# A nanobody against phenylalanyl-tRNA synthetase subunit alpha

Our target came from the alpha subunit of Ferroglobus phenylalanyl-tRNA synthetase: MSHEIRVLEYLMHEKSKIEDMSKNMRIPEVILRSVLRALEEKKLVKAEGDVFSITEEGKKYLIELKRL

We started from this nanobody: QVQLVESGGGSVQAGGSLRLSCAASGTIPNVLDRGWFRQAPGKEREGVAALLPSDGSAYYADSVKGRFTVSLDNAKNTVYLQMNSLKPEDTALYYCAARVAVPRGDGGSELYHYWGQGTQVTVSA

The largely helical site joined the target's N-terminal residues, Ser2 to Ile5, with Lys42, Lys43 and the stretch from Glu57 to Leu65. All the structures and binding outcomes here were computed, and none was measured. Each step was compared with the baseline, the best design up to that point. Numbering runs sequentially along each chain rather than following an antibody scheme.

## 1. Leu52 to His

We began in the nanobody's CDR2, where Leu52 lay against target Ile5 and Leu65, and substituted histidine. Predicted binding was much weaker. No reliable pose emerged, plausibly because a polar ring suited that greasy patch poorly.

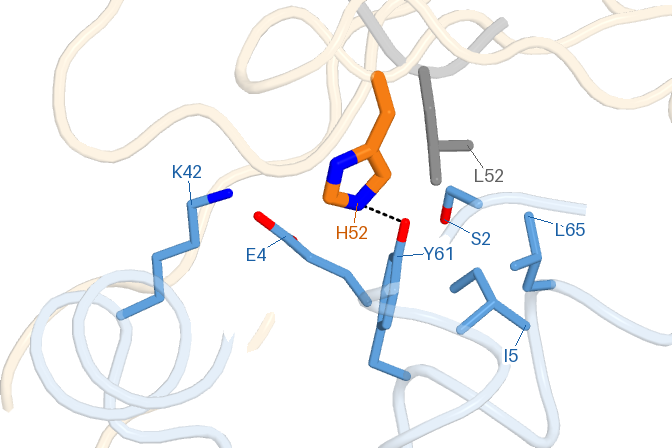
Leu52 to His near target Ile5 and Leu65, with the old side chain gray, the new one orange and target residues blue. Only one of the repeated predictions is pictured each time, with dashes for its possible hydrogen bonds; the text follows the consensus of the predictions, so the two can differ.

## 2. Val31 to Glu

Val31 in CDR1, which only grazed target Lys42, became glutamate. The variant underperformed badly in silico. Its placement was uncertain, and although a lysine might seem to welcome an acid, the contacts offered no explanation.

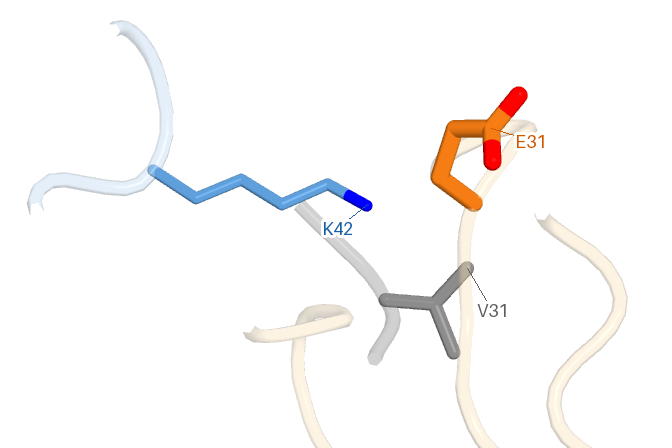
Val31 to Glu, overlaid on the baseline pose beside target Lys42.

## 3. Val31 to Tyr and Arg99 to Phe

Val31, at the edge of target Lys42, became tyrosine, while CDR3's Arg99, which rested on target Tyr61 and formed a salt bridge with Glu64, became phenylalanine. Predicted binding weakened. There was no dependable pose. Phenylalanine cannot form that salt bridge, but either mutation could have been responsible.

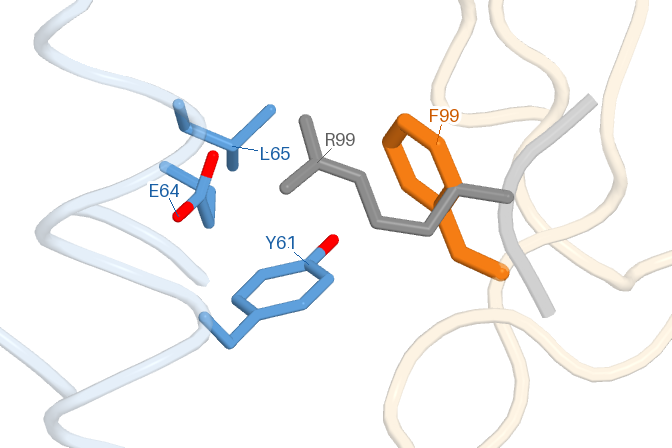
Arg99 to Phe with target Tyr61, Glu64 and Leu65.

## 4. Asp33 to Ala

Alanine replaced CDR1's Asp33, which hydrogen-bonded to target Tyr61. Binding was predicted to be far weaker. The model could not settle on a complex, suggesting that this hydrogen bond helped anchor the nanobody.

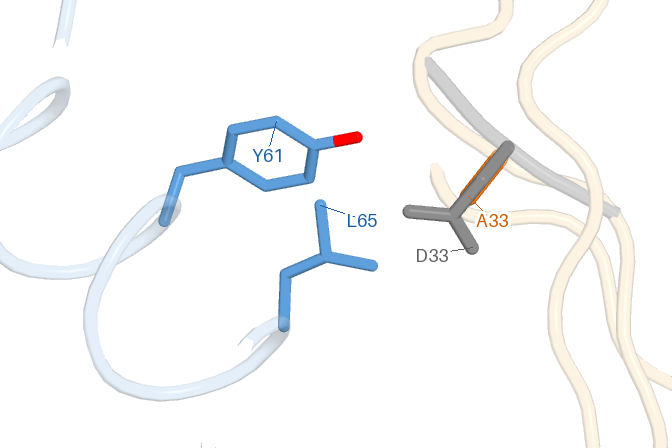
Asp33 to Ala, overlaid on the baseline pose near target Tyr61 and Leu65.

## 5. Leu52 to Pro

Leu52, against target Ile5 and Leu65, next became proline. This outperformed the baseline in silico and replaced it. Proline kept both contacts, while the nanobody's Asp55 reached target Ile5 and its Ser57 lost packing against Ser2. The ring may have reshaped CDR2 while preserving a nonpolar surface.

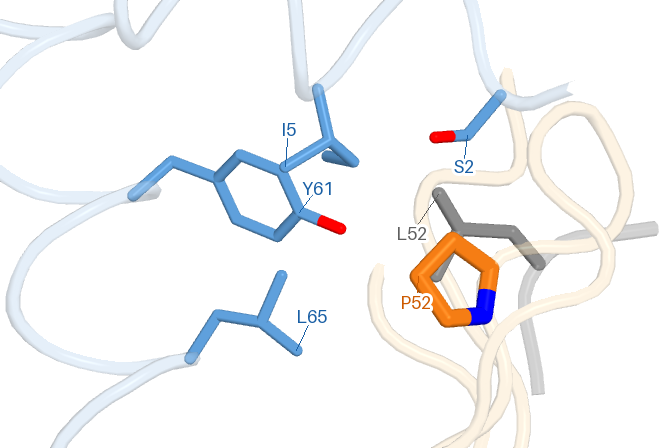
Leu52 to Pro with target Ser2, Ile5, Tyr61 and Leu65.

## 6. Leu32 to Pro and Ser109 to Ile

CDR1's Leu32 touched target Lys42 and Tyr61, and its backbone hydrogen-bonded to that tyrosine. CDR3's Ser109 bonded to the target's Lys42 backbone and touched Lys43. They became proline and isoleucine, respectively. Predicted binding fell sharply. No trustworthy pose remained; both hydrogen bonds were at risk, and their contributions could not be separated.

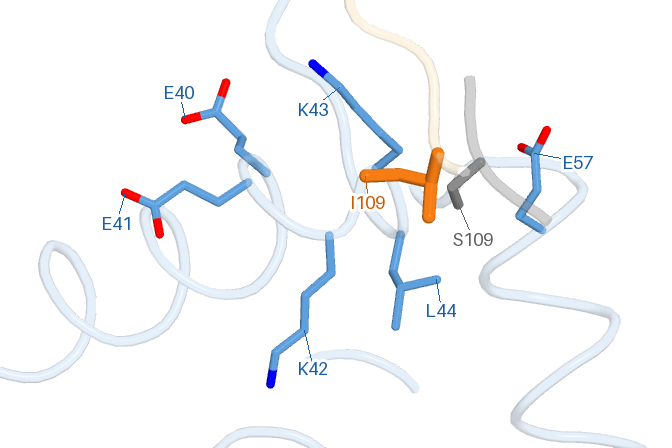
Ser109 to Ile, overlaid on the baseline pose near target Lys42, Lys43 and Glu57.

## 7. Ser109 to Trp

Ser109, with its contacts to target Lys42 and Lys43, became tryptophan. The result was much weaker predicted binding. The complex was poorly defined, perhaps because this baseline could not accommodate a large ring in place of the hydroxyl.

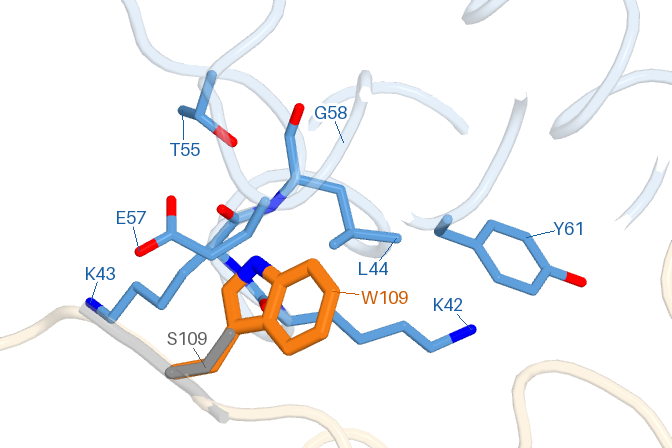
Ser109 to Trp, overlaid on the baseline pose near target Lys42, Lys43 and Glu57.

## 8. Ser109 to Gly

The same serine, bonded to the target's Lys42 backbone, became glycine. It underperformed heavily in silico. With no clear pose for either a larger or a smaller residue, this baseline seemed to depend on serine's hydrogen bond.

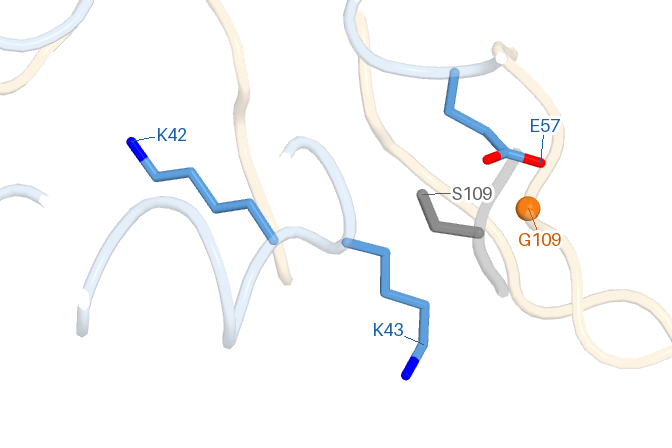
Ser109 to Gly with target Lys42, Lys43 and Glu57.

## 9. Ala50 to Ile

Isoleucine replaced Ala50 in CDR2, which just brushed target Leu65 and Leu68. Predicted binding was far weaker. The pose was unreliable; despite the hydrophobic neighbors, there may have been too little room for a branched side chain.

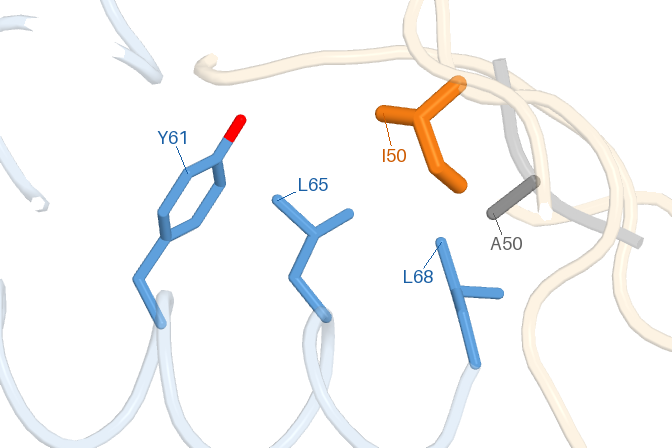
Ala50 to Ile with target Tyr61, Leu65 and Leu68.

## 10. Ala50 to Gly and Asp55 to Glu

Ala50, just within reach of target Leu65 and Leu68, became glycine, and Asp55, against target Ile5, became glutamate. Together they underperformed by a wide margin in silico. No convincing pose appeared. Either a looser backbone or a longer acid could have unsettled CDR2.

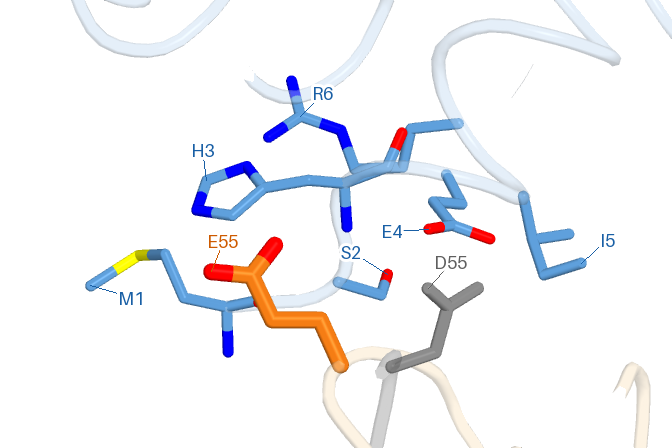
Asp55 to Glu, overlaid on the baseline pose near target Met1 through Arg6.

## 11. Ser54 to Met

CDR2's Ser54, which touched and hydrogen-bonded to target Glu4, became methionine. Predicted binding was essentially unchanged, and the baseline stayed. Methionine merely skimmed target Met1, Ser2 and Glu4, so the serine's bond appeared dispensable.

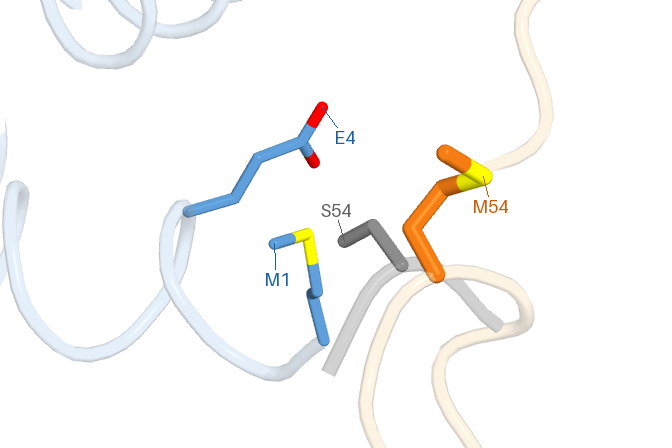
Ser54 to Met with target Met1 and Glu4.

## 12. Ala101 to Val

Ala101 in CDR3, in faint contact with target Lys42, became valine. Predicted binding was much stronger, giving us a new baseline. Valine nestled against target Lys43 and Glu57, probably covering the hydrocarbon portions of those charged side chains.

The nanobody's Asn30 also gained packing on target Glu41 and Lys42, and its Asp33 on Tyr61. Meanwhile, its Pro52 lost target Leu65, its Arg104 lost a salt bridge to Glu57, and its Ser109 lost the bond to Lys42. Better packing apparently outweighed those losses.

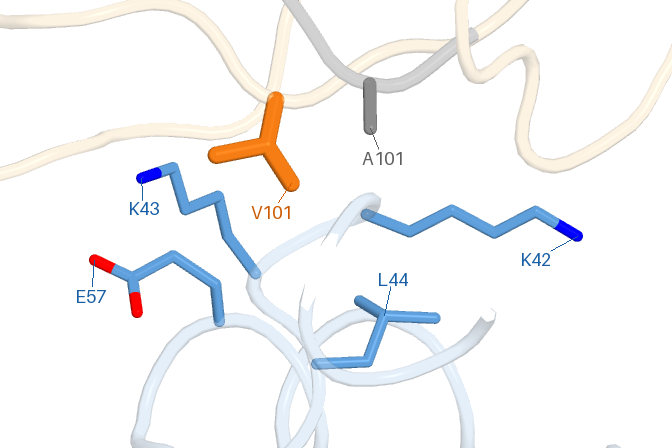
Ala101 to Val with target Lys42, Lys43, Leu44 and Glu57.

## 13. Ser109 to Trp and His113 to Tyr

Ser109, now only grazing target Glu57, became tryptophan, and CDR3's His113, which had no consistent target contact, became tyrosine. The pair greatly underperformed in silico. Without a credible pose, we could not assign the loss to either mutation.

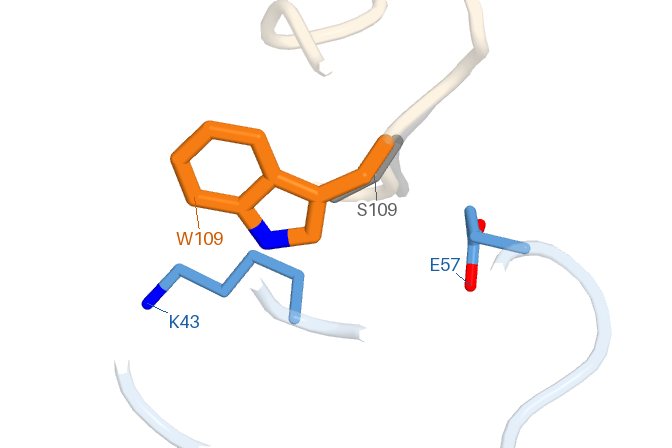
Ser109 to Trp with target Lys43 and Glu57.

## 14. Ser109 to Trp

Ser109, lightly touching target Glu57, became tryptophan on its own. Predicted binding dropped steeply. The ring did lie against target Lys43 and Glu57, but the nanobody's Pro52 lost Ile5. Accommodating the ring may have pulled CDR2 away from its patch.

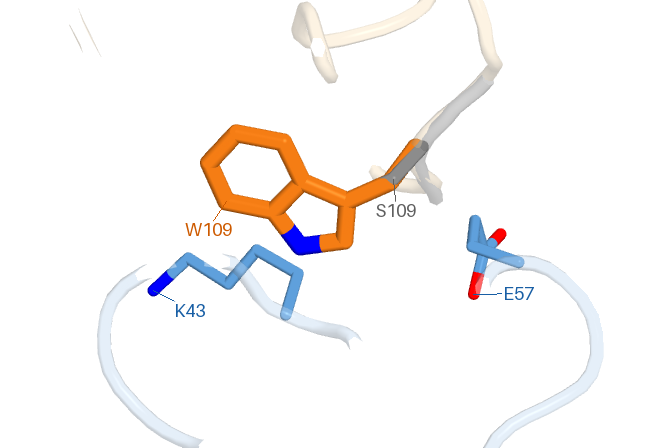
Ser109 to Trp beside target Lys43 and Glu57.

## 15. Pro52 to Leu and Ser109 to Trp

Pro52, against target Ile5, returned to leucine, and Ser109, at the fringe of target Glu57, became tryptophan. This combination outperformed the baseline in silico and was carried forward. Tryptophan covered target Lys43 and Glu57 while leucine held Ile5. The nanobody's Tyr59 gained contact with Ile5 and a bond to the Ser2 backbone, and its His113 bonded to Glu64, although its Leu32 lost the backbone bond to Tyr61.

Only residue 52 differed from step 14. Leucine's longer reach probably let both loops engage at once.

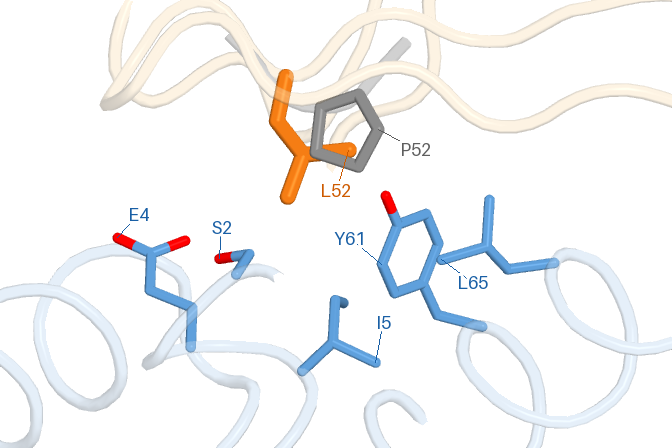
Pro52 to Leu with target Ser2, Ile5, Tyr61 and Leu65.

## 16. Trp109 to Ala

Alanine replaced Trp109, which lay across target Lys43 and Glu57. Predicted binding was much weaker. Alanine retained only Lys43. The nanobody's Val101 lost Glu57, its Asn30 lost Lys42 and its Tyr59 lost Ile5, although its Leu52 gained Leu65 and its Asp55 packed against Ser2. In this baseline, the ring seemed to support the wider interface.

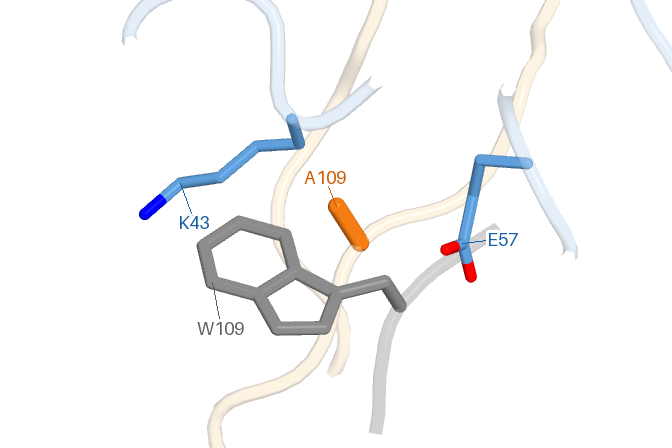
Trp109 to Ala with target Lys43 and Glu57.

## 17. Asp55 to Thr

Asp55, now hydrogen-bonded to target Ser2, became threonine. The variant underperformed severely in silico. Threonine only brushed target Ser2 and Glu4, suggesting that aspartate's reach and geometry mattered here.

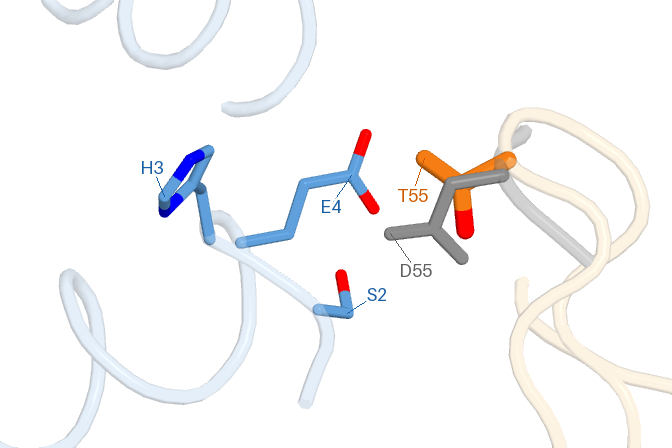
Asp55 to Thr with target Ser2, His3 and Glu4.

## What the predictions favored

The best design came from step 15. It differed from the start by Ala101 to Val and Ser109 to Trp, and had a confidently modelled interface and much stronger predicted binding.

Its sequence was: QVQLVESGGGSVQAGGSLRLSCAASGTIPNVLDRGWFRQAPGKEREGVAALLPSDGSAYYADSVKGRFTVSLDNAKNTVYLQMNSLKPEDTALYYCAARVVVPRGDGGWELYHYWGQGTQVTVSA

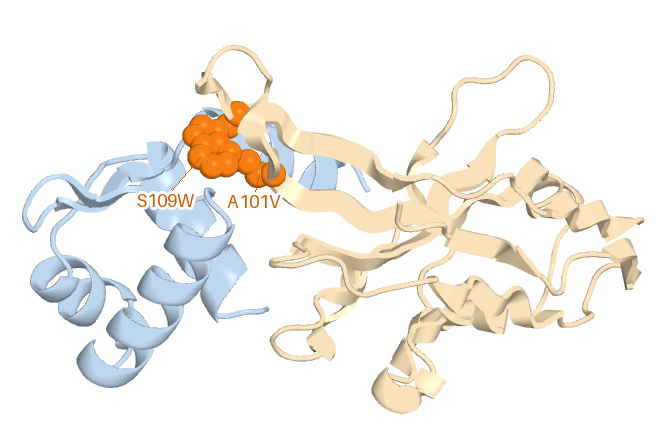
The final complex, with the target pale blue, the nanobody pale orange and side chains differing from the start as orange spheres.

The predictions favored a binder that surrounded target Tyr61, using Asp33 for a hydrogen bond and Leu32, Arg99 and Leu111 for packing, with Arg99 also pairing with target Glu64. At the target's N-terminus, they favored a nonpolar binder residue 52 against Ile5 and aspartate at 55 beside Ser2, while binder position 54 was more forgiving.

Across target Lys43 and Glu57, they favored hydrophobic cover from binder Val101 and Trp109. That tryptophan paid off only in a design carrying both Val101 and Leu52. The choices to avoid in the binder were histidine at 52, glutamate at 31, isoleucine at 50, threonine at 55, loss of the Asp33 carboxylate, glycine or alanine at 109, and Trp109 paired with Pro52.